# Mutating a minibinder against an Actinomycetes DNA-binding protein

The target is a DNA-binding protein from Actinomycetes.

Target sequence: MRVLDALRDAPTGPHGSLERSAAHALNEQRRAVLVTDFVGGALSTAEVQAQLGYASPQAVHRLRTRKRLVGAPVGNKTWFPVWQFDGGRLRADLPRILELLARYTDDAIAADRIMRLQHEELGGISIADALDNPTTAAAAWRALTALGA

Starting binder sequence: SLEELLAQLYILIQIVAAHAKNENSKKQAKKMKKIFEEIVKEAEKGNKKSAKKIKSLAQKFLVKLLQIDVKPDRPASDAKLFLLDTFLKIAQ

Here is the predicted structure of the unmutated complex.
């Protein structure tokens, strides 16, 4: 029997209560891995404040509220992916990056996955890393734009 | 196993489709589902030609996925995130 045929014959959604419980457990495990990876590549509000030289954490939160910085709450802290920063300041090209990402998702963890996954067409580096290198930056912009094609 | 992965992805696709916010998102979800069916067929072949086709189909899958707005619901947003992560890896 072909796998696709078996999937089509199944009822919509998870099968039975045990299978639904197993699907939930797997989804929680997947979420934990992605959230841990997100935090591992991010700065807390306090770290962003310190890096940018801001007088208060409210200045950082205003950037997030105004969509000038992406971040997500995890636990009792808010975390901001590190690729948004360049030498103690926000990247000069961050508004364009965030404009493109906003066309695709409003989820900061999803935006981080887009920016950090490695691409063979970029020589095995991420869009975020490729944007920092003049020899790969044009290809990185094309890769980011192509997701929205 | 491959069969288990494909079954899990199918469940996630069904969750996203069931929570599509508007008519355009429902249309894109149907197209996304058809692209997944092509990916399953290519995965069942299992040759080197299929790997290239699967990468190309995964890119098309991502374009449709990113056009689907889901209702504000944790299981739906998680399903979209998991599909995004998985297919970004496949499309590499």
């Amino acid at each position: 029997m072909r796998v696709l045929d078996a999937l089509r014959d199944a009822p919509t959604g998870p099968h039975g209560s045990l299978e639904r419980s197993a699907a939930h457990a797997l989804n929680e495990q997947r979420r934990a891995v992605l959230v841990t990876d997100f935090v591992g590549g991010a700065l807390s509000t306090a770290e962003v404040q310190a890096q940018l030289g801001y007088a208060s954490p409210q200045a950082v939160h205003r950037l997030r509220t105004r969509k000038r910085l992406v971040g997500a709450p995890v636990g009792n802290k808010t975390w901001f992916p590190v690729w948004q920063f360049d030498g103690g300041r926000l990247r000069a090209d961050l508004p364009r990056i965030l404009e493109l990402l906003a066309r695709y998702t409003d989820d900061a963890i999803a935006a981080d996955r887009i920016m950090r996954l490695q691409h063979e067409e970029l020589g095995g580096i991420s869009i975020a890393d490729a944007l920092d290198n003049p020899t790969t930056a044009a290809a990185a912009w094309r890769a980011l734009t192509a997701l929205g094609a | 196993s491959l069969e288990e992965l494909l079954a899990q992805l199918y469940i996630l696709i069904q969750i996203v489709a069931a929570h599509a916010k508007n008519e355009n998102s429902k249309k894109q979800a149907k197209k996304m589902k058809k692209i997944f069916e092509e990916i399953v067929k290519e995965a069942e072949k299992g040759n080197k030609k299929s790997a290239k086709k699967i990468k190309s189909l995964a890119q098309k899958f991502l374009v449709k996925l990113l056009q689907i707005d889901v209702k504000p619901d944790r299981p739906a947003s998680d399903a979209k995130l998991f599909l995004l992560d998985t297919f970004l890896k496949i499309a590499q």

All structures and changes in binding described here are computed predictions, untested by experiment.

## Step 1: Tyr10Leu

Tyr10Leu is expected to make little difference. Either side chain, on binder helix 1, rests against target Leu7, so the ring seems dispensable, although the pose shifts and binder Glu37 loses its salt bridge to target Arg8. The starting sequence remains the working design.

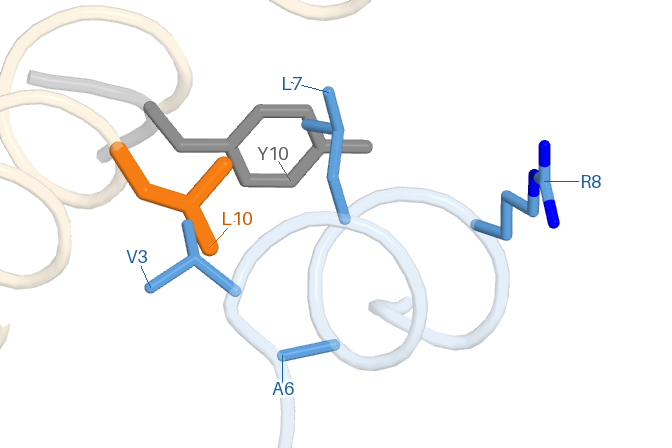
Tyr10Leu beside target Val3, Leu7 and Arg8, with the old side chain gray, the new one orange and target residues blue. Dashes in these pictures mark polar contacts in a single prediction; a bond that most other predictions lack is treated as absent in the text.

## Step 2: Ile11Phe/Pro75Arg

With Ile11Phe/Pro75Arg, the design is more likely to bind, by the model. On helix 1, Ile11 only grazes target Pro14, whereas the larger phenylalanine reaches Gly13, Pro14 and Ala23. On helix 4, Arg75 meets target His24, where proline has no lasting partner. Either mutation could be responsible, and both enter the working design.

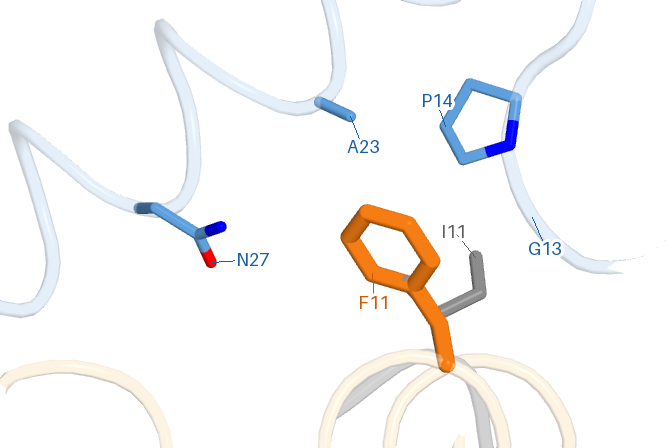
Ile11Phe with target Gly13, Pro14, Ala23 and Asn27.

## Step 3: Leu66Asp

Leu66Asp is expected to hurt badly. Leu66, on helix 3, lies against target Tyr104 and Leu147, and aspartate keeps only Tyr104. A short, charged side chain probably suits this hydrophobic patch poorly. Leucine stays.

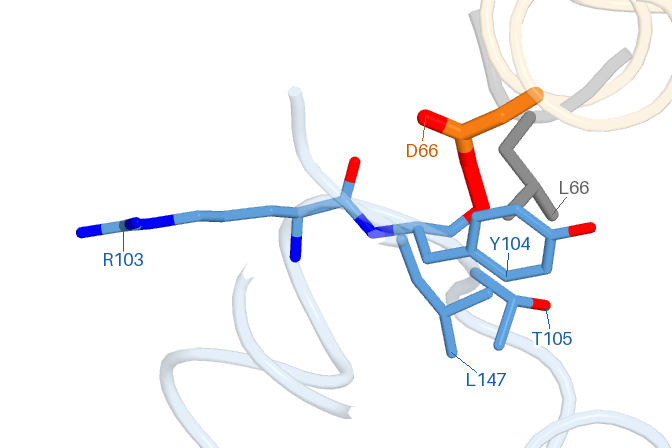
Leu66Asp near target Tyr104 and Leu147.

## Step 4: Glu44Ile/Leu84Ser

The model finds Glu44Ile/Leu84Ser far less likely to bind, and the pair is dropped. Glu44, on helix 2, forms a salt bridge with target Arg2 and hydrogen bonds to the backbone of Val3 and Leu4. Leu84, on helix 4, touches target Ala110 and Ile114. The variant cannot be placed reliably; losing either the carboxylate or the hydrophobic bulk could be the cause.

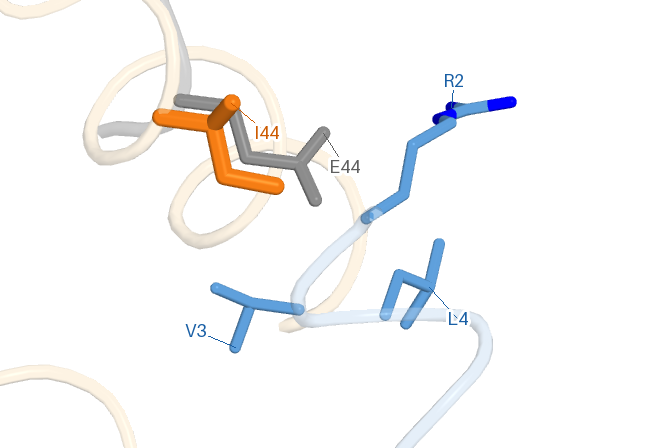
Glu44Ile, laid onto the earlier design's pose, with target Arg2, Val3 and Leu4.

## Step 5: Lys41Arg/Asp85Ile

Lys41Arg/Asp85Ile is expected to do serious harm. In the working design, Lys41 on helix 2 touches target Leu4, while Asp85 on helix 4 touches target Leu34 and pairs with Arg113. No dependable arrangement emerges for the variant. Removing a salt bridge is a plausible cause, but the two effects are not separated. Neither mutation is kept.

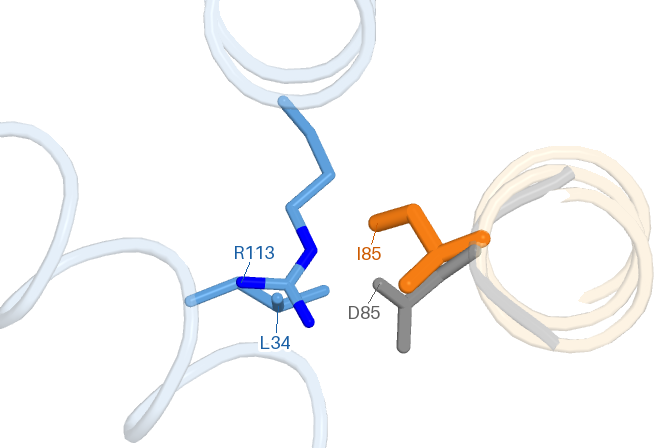
Asp85Ile with target Leu34 and Arg113.

## Step 6: Arg74Asn

Arg74Asn makes binding less likely, by the model. Arg74, on helix 4, forms a salt bridge with target Glu28, while the shorter, neutral asparagine finds no stable partner. Binder contacts with target Val3 and His24 also fall away. Arginine's reach and charge seem useful, and it stays.

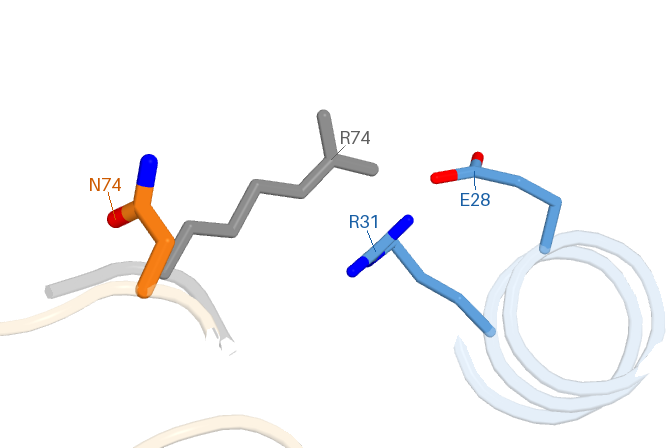
Arg74Asn with target Glu28 and Arg31.

## Step 7: Leu84Val

Leu84Val is expected to hurt greatly and is set aside. Leucine contacts target Ala110 and Ile114, but with valine the model cannot settle on a complex. Valine is still hydrophobic, so leucine's length, or its greater preference for helices, probably matters.

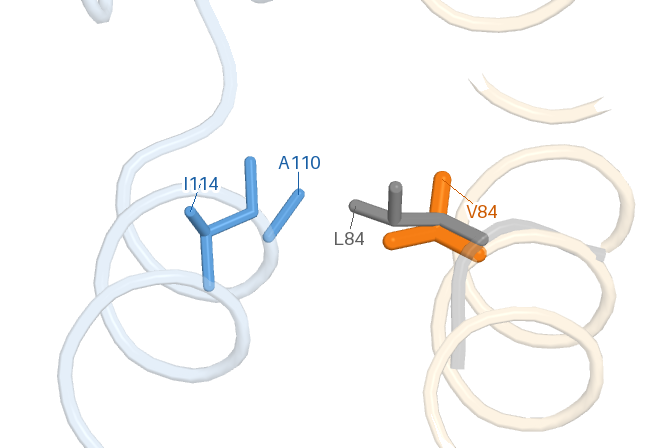
Leu84Val with target Ala110 and Ile114.

## Step 8: Leu12Glu

Binding is far less likely with Leu12Glu, by the model. Leu12, on helix 1, only brushes target Asn27 and Arg30. Glutamate settles against Asn27, but binder Phe82 loses that residue, Leu66 loses target Leu147, and Arg74 loses its bridge to target Glu28. The new charge may unsettle the wider interface. Leucine is retained.

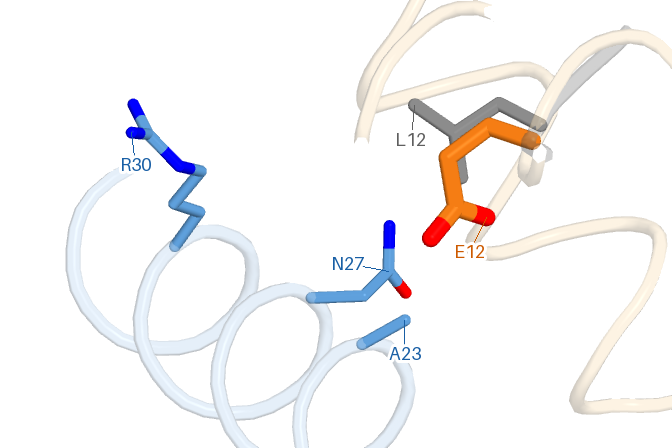
Leu12Glu with target Ala23, Asn27 and Arg30.

## Step 9: Phe11Leu

Phe11Leu is expected neither to help nor to hurt. Leucine gives up the ring's contacts with target Gly13, Pro14 and Ala23, and binder Arg75 leaves target His24. The contacts do not explain why this costs so little. The working design keeps Phe11.

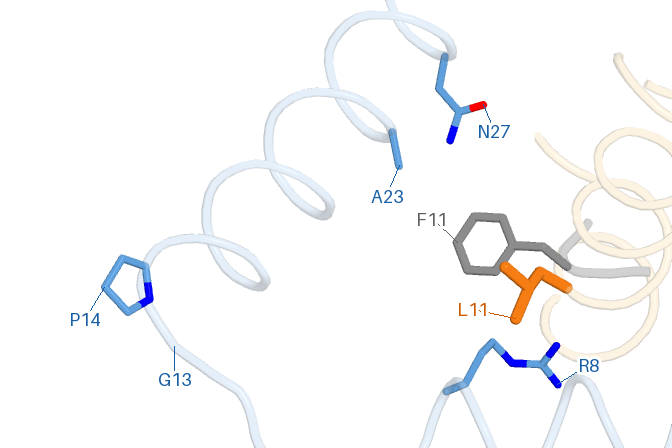
Phe11Leu near target Gly13, Pro14 and Ala23.

## Step 10: Phe82Glu

Phe82Glu leaves the design much less likely to bind, by the model, and is discarded. Phe82, on helix 4, nestles among target Asn27, Arg30, Arg31 and Leu34; the glutamate variant has no trustworthy placement. Two arginines might seem to invite an acid, but their long side chains also offer packing surface, which a ring probably uses better.

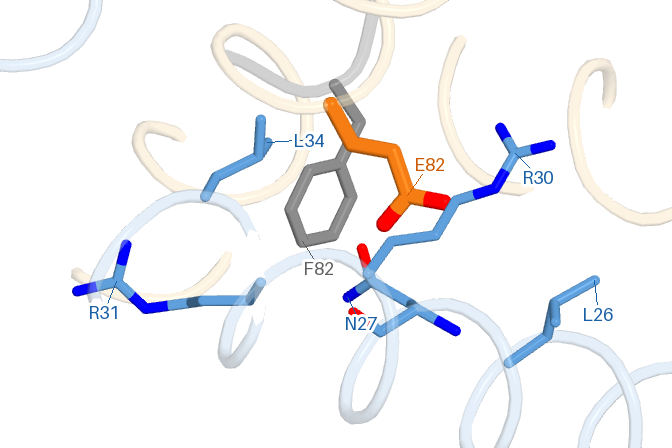
Phe82Glu with target Asn27, Arg30, Arg31 and Leu34.

## Step 11: Leu66Phe

Leu66Phe is expected to help greatly and joins the working design. Phenylalanine has the same target partners as leucine, Tyr104 and Leu147, while a few contacts elsewhere come and go. Its broad ring probably covers the patch more fully, a reading consistent with aspartate's poor showing here.

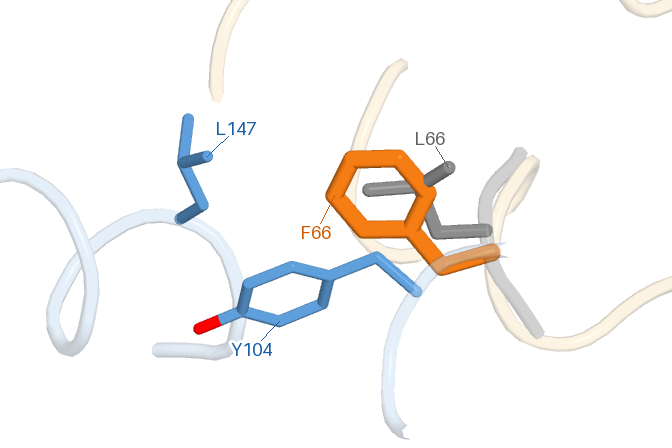
Leu66Phe with target Tyr104 and Leu147.

## Step 12: Gln8His

By the model, Gln8His makes binding more likely, and it is carried forward. Gln8, on helix 1, touches target Leu26 and hydrogen bonds to Arg30. Histidine keeps Leu26, adds Ala23 and bonds to Asn27 instead, so a ring that both packs and hydrogen bonds seems to suit this spot. Binder Phe11 and Arg75 also gain contact with target His24.

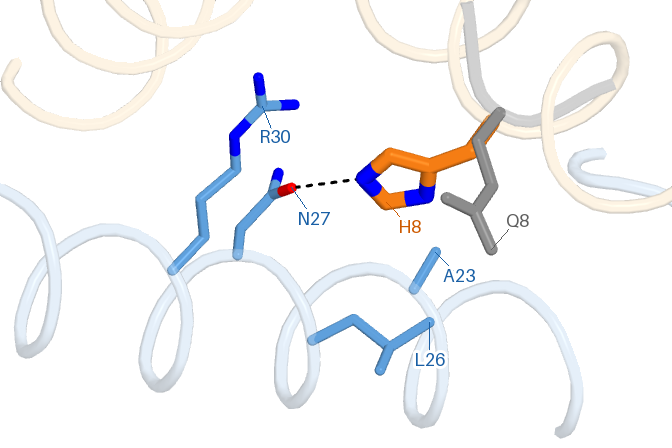
Gln8His with target Ala23, Leu26, Asn27 and Arg30.

## Step 13: Leu12Asn

Leu12Asn leaves predicted binding about the same and is not adopted. Asparagine replaces leucine's glancing contacts with a hydrogen bond to target Asn27, which may only repay the cost of shedding water. Its tolerance suggests that glutamate's trouble here is charge or length rather than polarity.

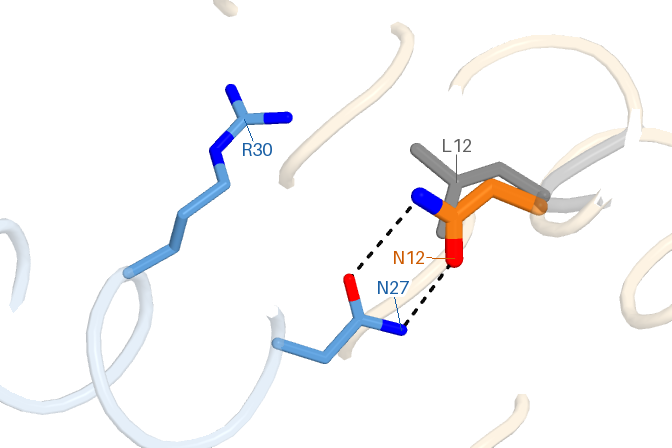
Leu12Asn with target Asn27 and Arg30.

## Step 14: Leu12Asn/Gln59Lys

Leu12Asn/Gln59Lys is about as likely to bind as the working design, by the model, so neither is kept. Asn12 again bonds to target Asn27. On helix 3, Gln59 hydrogen bonds to the backbone of target Ala146 and Leu147, while lysine instead leans on Gly148.

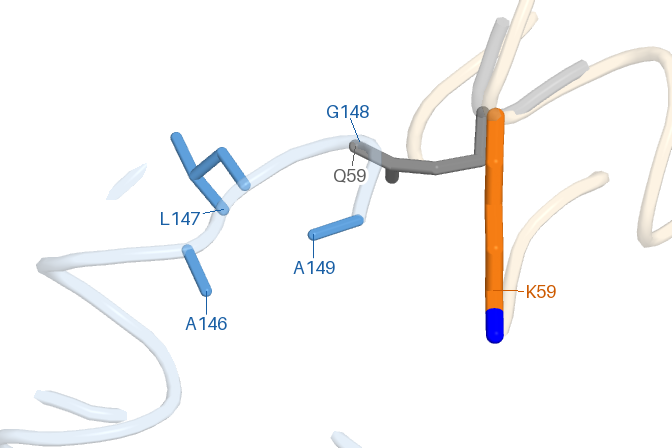
Gln59Lys with target Ala146, Leu147, Gly148 and Ala149.

## Step 15: Gln59Met

Gln59Met is expected to hurt severely. Methionine touches target Leu147 but lacks glutamine's backbone hydrogen bonds. Lysine also loses them without apparent cost, so that cannot be the whole explanation; perhaps the target's C-terminal end prefers a polar neighbor. Gln59 stays.

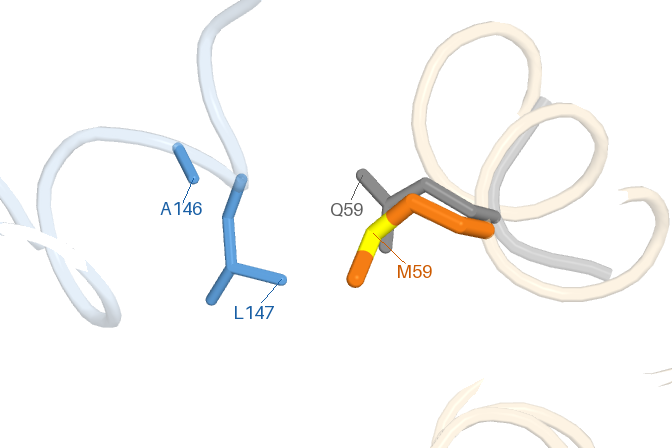
Gln59Met with target Ala146 and Leu147.

## Step 16: Val40Ser/Leu81Ile

The model makes Val40Ser/Leu81Ile less likely to bind. On helix 2, serine loses valine's hold on target Val3 and Leu4. On helix 4, isoleucine keeps target Ile109 but loses Leu34 and Ala110. Both thin the hydrophobic packing, so either may be to blame, and the working design is unchanged.

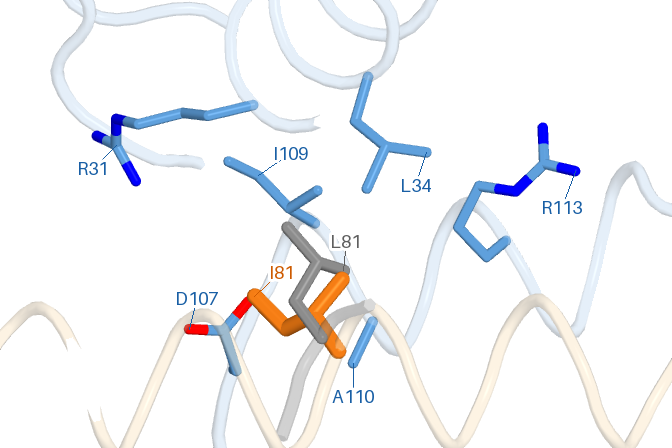
Leu81Ile near target Leu34, Ile109 and Ala110.

## Step 17: Asp85Ser

Asp85Ser is expected to hurt a great deal and is rejected. Asp85 now forms salt bridges with both target Arg30 and Arg113, whereas serine merely touches Arg30. The pose shifts, and binder His8 loses target Ala23 and Asn27. The negative charge probably helps anchor the binder, which also fits step 5.

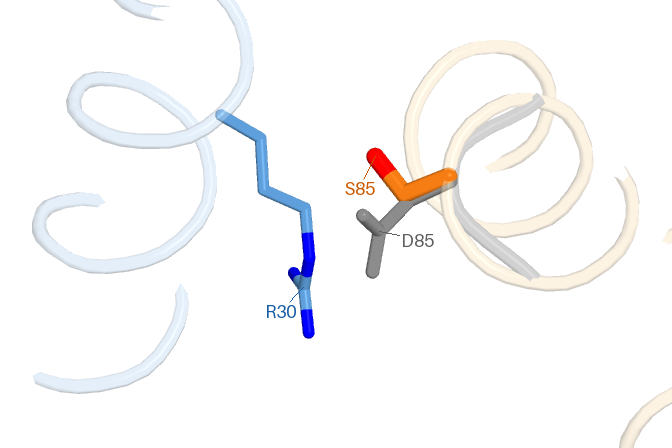
Asp85Ser with target Arg30, the old binder laid onto the new pose.

## What this target wants from a binder

The best design carries Gln8His/Ile11Phe/Leu66Phe/Pro75Arg and is far more likely to bind than the start, by the model.

Final binder sequence: SLEELLAHLYFLIQIVAAHAKNENSKKQAKKMKKIFEEIVKEAEKGNKKSAKKIKSLAQKFLVKLFQIDVKPDRRASDAKLFLLDTFLKIAQ

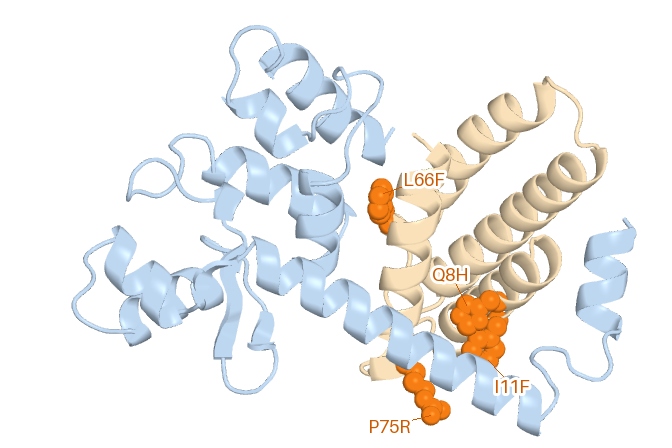
The final complex, with the target pale blue, the binder pale orange and side chains that differ from the start as orange spheres.

On binder helix 4, the predictions favor hydrophobic packing alongside matched charges: Phe82 against the target's Asn27 to Leu34 stretch, Leu84 on target Ala110 and Ile114, Asp85 between target Arg30 and Arg113, and Arg74 opposite target Glu28. Elsewhere they favor an aromatic ring at binder position 66, histidine at 8 and a polar side chain at 59. Support for binder Val40, Glu44, Leu81 and Arg75 comes only from paired mutations, while positions 10 and 11 accept leucine.

The predictions argue against acids at binder positions 12, 66 and 82, methionine at 59, a shorter side chain at 84, and removing the charge at 74 or 85.